# Antibody Mutants Against Bacterial Small Ribosomal Subunit Protein bS6

Target, small ribosomal subunit protein bS6: MKKYEIMYILNANIDEETRKQVMERLHGFILANGDKIVEVNEKDWGLRDLAYEINFQSKGYYVVLTVEAENDLGVKEFERQCRIDTQNVLREMTVAL

Starting antibody Fv, each chain numbered sequentially from its first residue: VH: EVQLVESGGGLVQPGGSLRLSCAASGFTFKGNDSVWVRQAPGKGLEWVAFIDDFLGTIYYADTMKGRFTISRDNSKNTLYLQMNSLRAEDTAVYYCTRRSILSPAKVVWGQGTLVTVSS VL: DIQMTQSPSSLSASVGDRVTITCSASSSVSSIYWYQQKPGKSPKPWIYRASNLFSGVPSRFSGSGSGTDFTLTISSLQPEDFATYYCQHQGSYLFTFGQGTKVEIK

Co-folded model of the target and the binder:
Amino acid sequence: MKKYEIMYILNANIDEETRKQVMERLHGFILANGDKIVEVNEKDWGLRDLAYEINFQSKGYYVVLTVEAENDLGVKEFERQCRIDTQNVLREMTVAL
Amino acid sequence: EVQLVESGGGLVQPGGSLRLSCAASGFTFKGNDSVWVRQAPGKGLEWVAFIDDFLGTIYYADTMKGRFTISRDNSKNTLYLQMNSLRAEDTAVYYCTRRSILSPAKVVWGQGTLVTVSS
Amino acid sequence: DIQMTQSPSSLSASVGDRVTITCSASSSVSSIYWYQQKPGKSPKPWIYRASNLFSGVPSRFSGSGSGTDFTLTISSLQPEDFATYYCQHQGSYLFTFGQGTKVEIK
């Protein structure tokens, strides 16, 4: 069993309903591999000032996931999909724990 | 302890090439942005090149366009600057810097490496 | 492109003096940094986001401003404060520095 910590930052300008749909879609790539998302932390993060300007924006919506998986295939697909969805995703980084 | 250590500077003739390295310890380049900054003797600071670790987006300052290439090897936790067609005005101390997506207060500078371009 | 213009380029001051340095951007910016640099040393991060001191920076330093006009102030200059100070725009695609302000002993 491998454990990952994922932080991703969504465009602050998308509304709450759309944000939930984007999050569900992106998380679905992890779940489709049979992986477990043990925590979705928005409470300690959420809407906040970016550390620096990205695409001329000063705010982003931060989400931190904790994932347990047998392999890295679900996490790698999540990473790939974040980099395709540049309209909604500002940044993504994954660390193996 | 968080550190950046530049290396690869030295004396080179005009028209020559040099590759600078910047090794990170205590943190990773993965997931964070990096900027090379230079300072000519007795002069101010000038940014050179930028790279992010999301889309691999690269920008160069206009004055360096076409001669310098920034790159990163996350497996070695190392940032590079390939400098070609060097000119006397490229003589400077070159600094590696890193900014964190987590906090504006987490900016790190290396000690610099001297590049001298002289006949 | 954004130009960052510091004023003055240099100044002479005595220990205990109040010192003010300005940084003007050619267009509105959302984030600026200040750096302190002593001869032979790398620049040290000093102030982030116009007004926030980095860890270890003495409280006699302060920063203010927004939009295009920013200041760094030293309320009572100390011997260790003689250095060159740079402002910087940290933007999406541009990382422009001001030309620097050298603070010297009178």

Every structure and binding effect below is computed by a model; none is measured.

## Mutant 1: heavy-chain p.Ile101Lys

The starting design is the first incumbent. What is predicted when heavy-chain p.Ile101Lys is made in CDR-H3?

Prediction: This mutant falls far behind the incumbent, which is kept. Ile101 lies against target Ile9, Tyr52, Arg91 and Met93, and its backbone hydrogen-bonds to Tyr62. With Lys101 the model cannot place the complex reliably, so there are no new contacts to read. A likely reason is that a positive charge suits neither the apolar neighbours nor nearby Arg91.

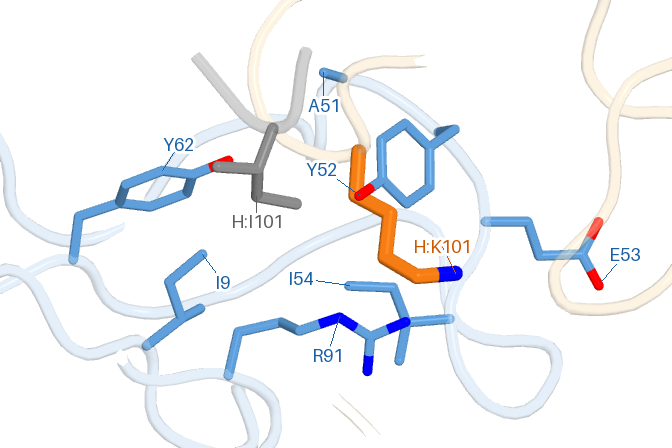
Heavy-chain p.Ile101Lys laid onto the earlier pose, with the old side chain in gray, the new one in orange, and target residues including Ile9, Tyr52, Tyr62 and Arg91 in blue. Each close-up shows one of several predicted models, with close polar atoms joined by dashes; the text follows the consensus of the predictions, so the two can differ.

## Mutant 2: heavy-chain p.Leu102Tyr

The next CDR-H3 residue receives p.Leu102Tyr. How does it compare with the incumbent?

Prediction: It underperforms in silico, and the incumbent stays. Leu102 touches only target Met7. Tyr102 touches Met7, Ile9 and Met93, and its side chain hydrogen-bonds to the backbone of Met7 and Glu92. These local gains do not explain the result. Elsewhere, light-chain Ser92 loses its hydrogen bond to target Glu53 and its contact with Phe56, which may contribute.

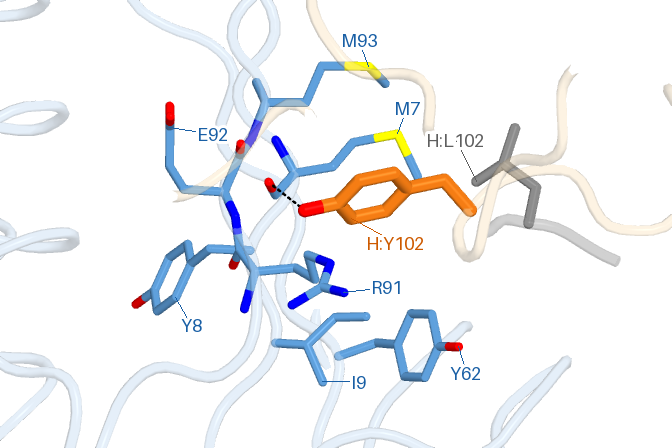
Heavy-chain p.Leu102Tyr beside target residues including Met7, Ile9, Glu92 and Met93.

## Mutant 3: heavy-chain p.Leu102Phe

The same position now receives p.Leu102Phe. What does the model expect?

Prediction: This replacement is expected to enhance affinity, and the mutant becomes the incumbent. Where Leu102 meets only target Met7, Phe102 spreads across Met7, Tyr8, Ile9, Arg91, Glu92 and Met93. There is a cost: heavy-chain Asp33 loses its hydrogen bond and contact with target Tyr52, and the Ile101 backbone loses its hydrogen bond to Tyr62. The broad apolar ring plausibly outweighs those losses.

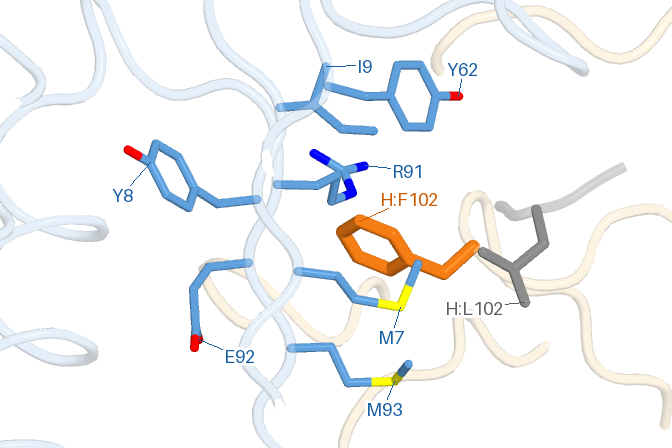
Heavy-chain p.Leu102Phe beside target Met7, Tyr8, Ile9, Tyr62, Arg91, Glu92 and Met93.

## Mutant 4: heavy-chain p.Phe54Tyr + p.Arg99Glu, light-chain p.Arg49Leu

With Phe102 in place, three replacements arrive together, in CDR-H2, CDR-H3 and CDR-L2. What is their predicted joint effect?

Prediction: The mutant comes out ahead, and all three replacements are carried forward. Tyr54 gains a side-chain hydrogen bond to the backbone of target Cys82 and still lies on Arg83, Leu90, Arg91 and Glu92, but it gives up Val89 and the backbone hydrogen bond to Arg83. Glu99 still touches Tyr52, and light-chain Leu49 still touches Ala51. Asp33 regains its hydrogen bond to Tyr52. The trio shares the credit, since nothing here separates its members.

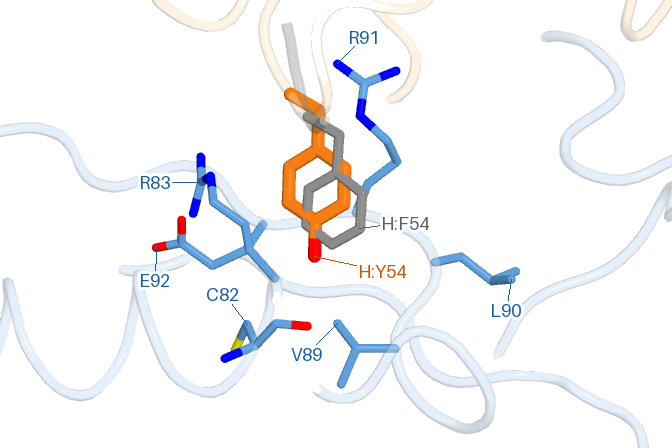
Heavy-chain p.Phe54Tyr beside target Cys82, Arg83, Val89, Leu90, Arg91 and Glu92.

## Mutant 5: heavy-chain p.Tyr54Val + p.Ser100Gly, light-chain p.Ser30Tyr

Replacements now fall in CDR-H2, CDR-H3 and CDR-L1. Where does the prediction put this mutant?

Prediction: Far behind; the incumbent holds. Tyr54 makes the Cys82 hydrogen bond and the contacts just described, Ser100 only grazes target Ala51 and Tyr52, and light-chain Ser30 hydrogen-bonds to Glu53 while touching Ser58. The mutant complex has no dependable placement, so no new contacts can be compared. Valine's lack of an aromatic ring may hurt at position 54, but the three effects cannot be separated.

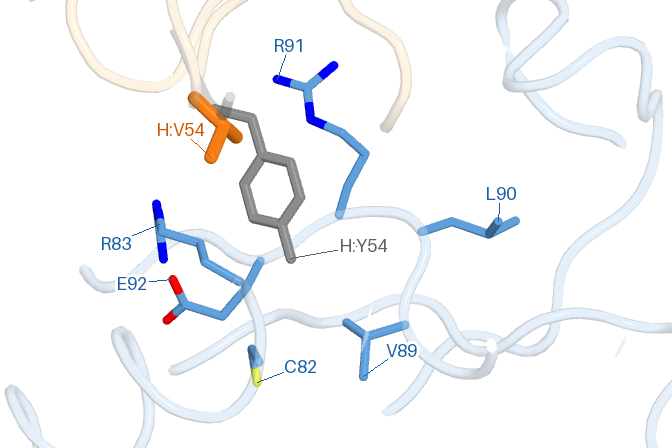
Heavy-chain p.Tyr54Val laid onto the earlier pose, beside target Cys82, Arg83, Val89, Leu90, Arg91 and Glu92.

## Mutant 6: heavy-chain p.Asp33Ser + p.Tyr54Leu, light-chain p.Ser92Leu

CDR-H1, CDR-H2 and CDR-L3 each change once. Does the model favor the mutant or the incumbent?

Prediction: The incumbent, by a large margin. Asp33 forms a salt bridge with target Arg91 and a hydrogen bond to Tyr52. Light-chain Ser92 hydrogen-bonds to the backbone of Asn55 and Phe56. Again the model finds no trustworthy arrangement for the mutant. Serine has no charge to pair with Arg91, which may account for part of the drop, though the blame remains shared.

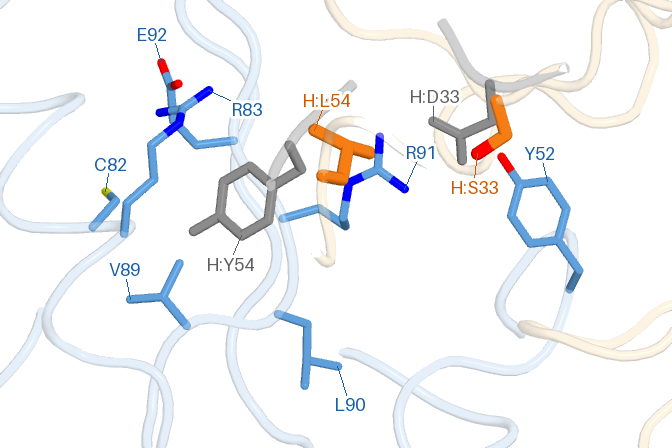
Heavy-chain p.Tyr54Leu and p.Asp33Ser laid onto the earlier pose, beside target residues including Tyr52, Arg83 and Arg91.

## Mutant 7: heavy-chain p.Tyr54Phe

Position 54 changes alone, through p.Tyr54Phe. What follows in the prediction?

Prediction: The mutant performs on a par with the incumbent in silico, so Tyr54 is retained. Phe54 loses the side-chain hydrogen bond to Cys82. In return it touches Cys82 and Val89 as well as Arg83, Leu90, Arg91 and Glu92, and its backbone hydrogen-bonds to Arg83. The wider contact probably offsets the missing hydroxyl.

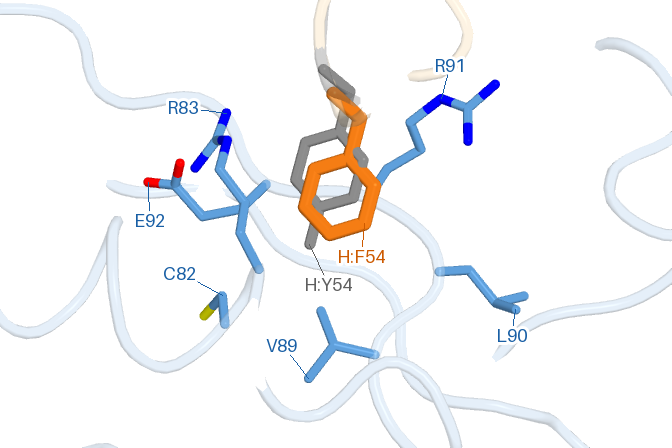
Heavy-chain p.Tyr54Phe beside target Cys82, Arg83, Val89, Leu90, Arg91 and Glu92.

## Mutant 8: light-chain p.Leu49Asp

In CDR-L2, light-chain p.Leu49Asp is made alone. Is predicted affinity higher or lower?

Prediction: Lower; the mutant comes out behind and is set aside. Leu49 rests on target Ala51. The new Asp49 loses that contact and sits close to the target's own Asp49. Repulsion between the two negative charges is the likely problem.

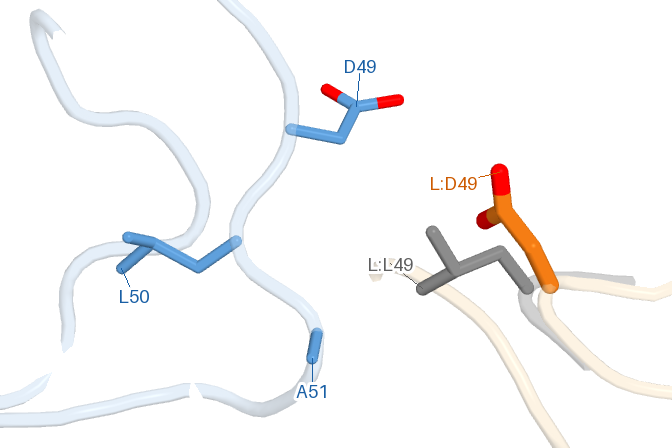
Light-chain p.Leu49Asp beside target Asp49, Leu50 and Ala51.

## Mutant 9: heavy-chain p.Gly31Glu + p.Asp33Glu, light-chain p.Tyr33Phe

Two replacements enter CDR-H1 and one enters CDR-L1. How does the combination fare?

Prediction: It underperforms badly in silico, leaving the incumbent in place. Yet Glu31 gains a salt bridge with target Arg83 and touches Met93, while Glu33 keeps every contact Asp33 makes. The losses lie elsewhere: light-chain Phe33 cannot make Tyr33's side-chain hydrogen bond to the Ala51 backbone, and Ser30 loses its hydrogen bond to Glu53. Those losses may matter, but the contacts do not clearly explain so large a drop.

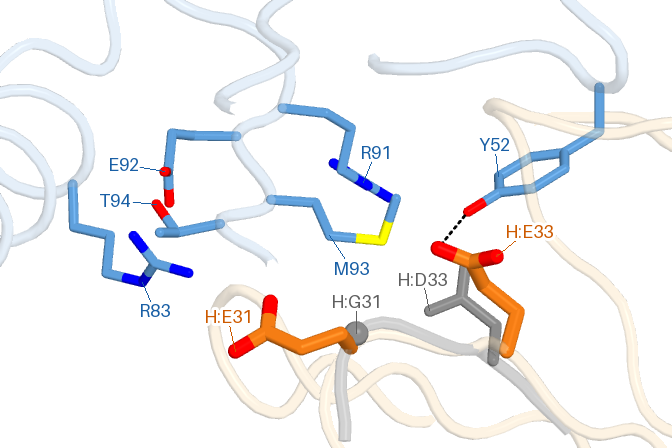
Heavy-chain p.Asp33Glu and p.Gly31Glu beside target Tyr52, Arg83, Arg91, Glu92, Met93 and Thr94.

## Mutant 10: heavy-chain p.Tyr54His

CDR-H2 is revisited with p.Tyr54His. What is its predicted standing?

Prediction: This replacement is expected to reduce affinity, and Tyr54 remains. His54 keeps contact with target Arg83, Leu90 and Arg91 but loses Glu92 and the side-chain hydrogen bond to Cys82; its backbone bonds to Arg83 instead. Histidine's smaller, more polar ring probably covers this surface less well than tyrosine or phenylalanine.

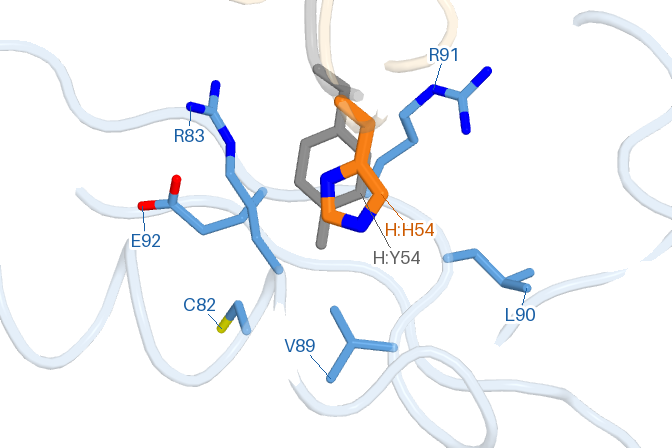
Heavy-chain p.Tyr54His beside target Cys82, Arg83, Val89, Leu90, Arg91 and Glu92.

## Mutant 11: heavy-chain p.Ser100Leu + p.Phe102Met

Two CDR-H3 positions change to apolar, non-aromatic residues. Which side does the model take?

Prediction: It sides with the incumbent; the mutant comes out behind. Leu100 still only skims target Ala51 and Tyr52. Met102 keeps most of Phe102's contacts, including Met7, Ile9 and Met93, but loses Tyr8. Nearby, Ile101 loses Ile9. Methionine lacks phenylalanine's flat aromatic face, a possible handicap, though the pair is not separated.

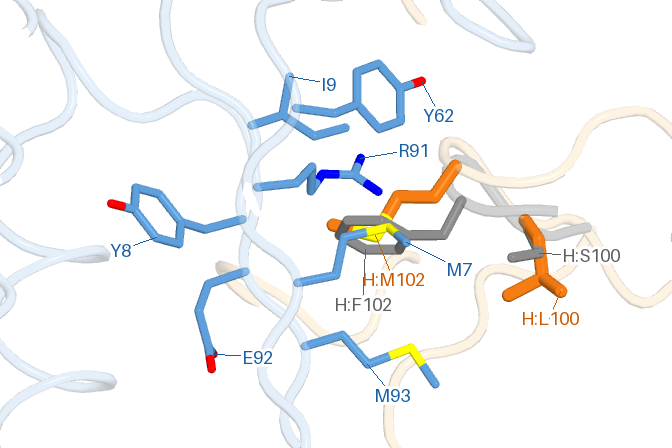
Heavy-chain p.Phe102Met and p.Ser100Leu beside target residues including Met7, Tyr8, Ile9 and Met93.

## Mutant 12: light-chain p.Leu49Phe + p.Ser92Tyr

Two aromatic residues enter the light chain, in CDR-L2 and CDR-L3. What does the model return?

Prediction: The pair is expected to reduce affinity and is not adopted. Phe49 extends from target Ala51 to Asp49 and Leu50, and Tyr92 touches Glu53, Ile54, Asn55 and Phe56. However, Ser92's hydrogen bonds to the backbone of Asn55 and Phe56 disappear. Added contact perhaps fails to repay that loss.

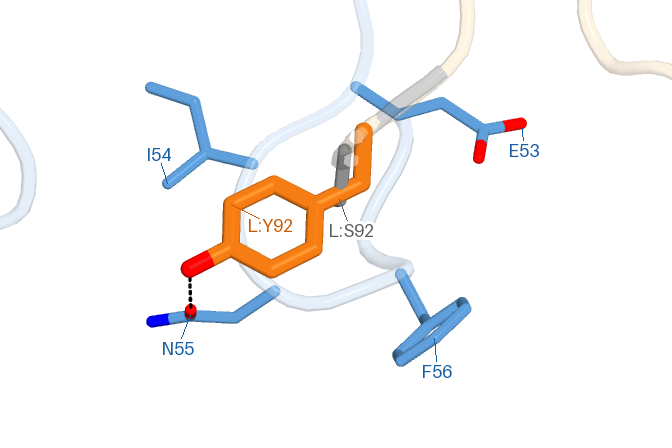
Light-chain p.Ser92Tyr beside target Glu53, Ile54, Asn55 and Phe56.

## Mutant 13: light-chain p.Gly91Leu

CDR-L3 receives p.Gly91Leu alone. How does it rank against the incumbent?

Prediction: It underperforms in silico, so Gly91 stays. Glycine hardly meets target Glu53, whereas Leu91 lies against it. Meanwhile Ser30 loses its hydrogen bond to Glu53, and Ser92 trades its bond to the Asn55 backbone for bonds to Glu53. A bulky apolar side chain is probably a poor partner for a charged glutamate.

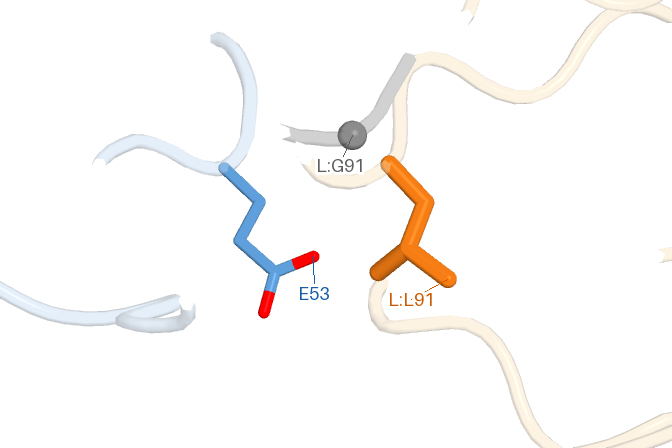
Light-chain p.Gly91Leu beside target Glu53.

## Mutant 14: heavy-chain p.Phe102Ile, light-chain p.Ser92Asp

One replacement falls in CDR-H3 and one in CDR-L3. What is the predicted result?

Prediction: The mutant comes out far behind, and neither replacement is kept. Ile102 touches only target Met7, Tyr62 and Met93, losing Tyr8, Ile9, Arg91 and Glu92. Light-chain Asp92 keeps its hydrogen bonds to the Asn55 and Phe56 backbone but brings a negative charge close to Glu53. Reduced contact and charge repulsion may both contribute; their shares are unknown.

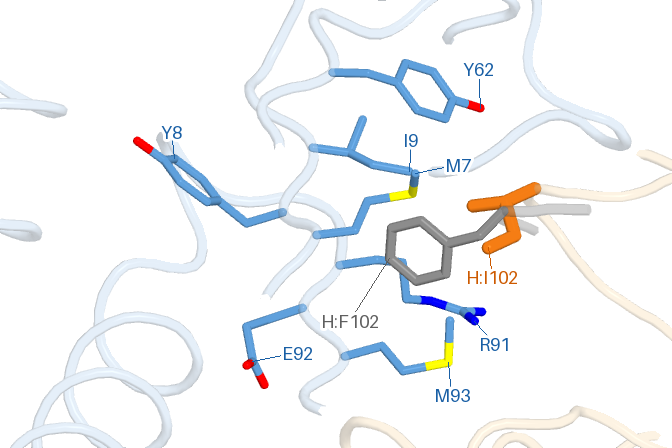
Heavy-chain p.Phe102Ile beside target residues including Met7, Tyr8, Ile9, Arg91 and Met93.

## Mutant 15: heavy-chain p.Ser100Gln, light-chain p.Tyr93Gln

Glutamine enters both CDR-H3 and CDR-L3. Does the incumbent survive this comparison?

Prediction: No; the mutant outperforms it in silico and takes its place with both replacements. Ser100 barely meets the target, while Gln100 reaches Met93. Light-chain Gln93 still touches Phe56, as Tyr93 does, and the Ser92 backbone gains a hydrogen bond to Glu53. Glutamine's greater length may help at position 100, but the pair shares the credit.

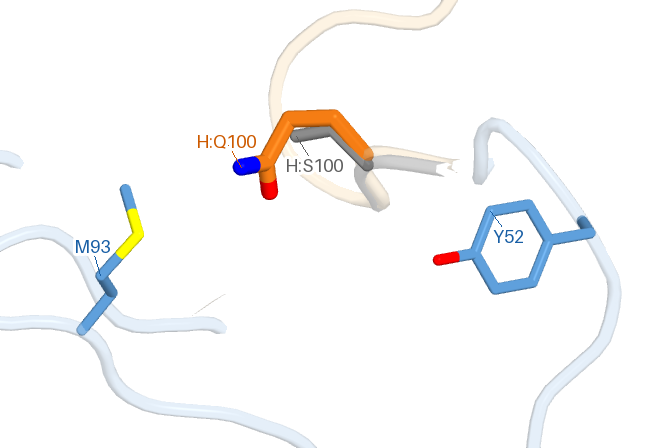
Heavy-chain p.Ser100Gln beside target Tyr52 and Met93.

## The overall best design

Mutant 15 is the overall best, predicted to be far ahead of the starting design. It carries heavy-chain p.Phe54Tyr + p.Arg99Glu + p.Ser100Gln + p.Leu102Phe and light-chain p.Arg49Leu + p.Tyr93Gln.

Final sequence: VH: EVQLVESGGGLVQPGGSLRLSCAASGFTFKGNDSVWVRQAPGKGLEWVAFIDDYLGTIYYADTMKGRFTISRDNSKNTLYLQMNSLRAEDTAVYYCTREQIFSPAKVVWGQGTLVTVSS VL: DIQMTQSPSSLSASVGDRVTITCSASSSVSSIYWYQQKPGKSPKPWIYLASNLFSGVPSRFSGSGSGTDFTLTISSLQPEDFATYYCQHQGSQLFTFGQGTKVEIK

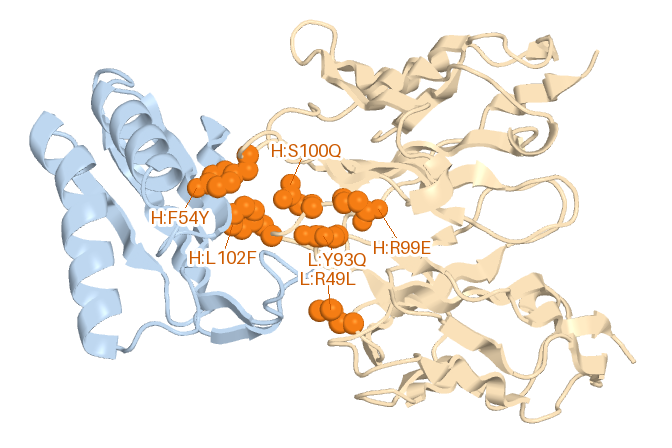
The whole final complex, with the target in pale blue, the binder in pale orange, and side chains that differ from the start as orange spheres.

## What this target wants from a binder

The predictions favor a heavy-chain core that is apolar and aromatic. Position 102 wants phenylalanine, which reaches from target Met7 to Met93; leucine and tyrosine each rank lower alone, and methionine and isoleucine appear only in losing pairs. Position 101 favors isoleucine over lysine. Position 54 accepts tyrosine or phenylalanine about equally, while histidine ranks lower; valine and leucine occur only in losing combinations.

Around that core, charge should be matched. Heavy-chain Asp33 and Asp52 both pair with target Arg91. Asp52 is never varied, and changes to Asp33 come only within losing groups, so the case for keeping them rests mainly on their contacts.

The light chain seems to need restraint. Position 49 favors leucine over aspartate, which meets the target's Asp49. Position 91 favors glycine over leucine. Serine at 30 and 92 and tyrosine at 33 supply hydrogen bonds worth preserving, although their replacements are tested only in combinations. Glu99, Gln100 and Gln93 arrive in winning groups, so their individual value remains open.

What to avoid, on these predictions, is lysine in the apolar core, added negative charge near target Asp49 or Glu53, and the assumption that more contacts always mean a better design.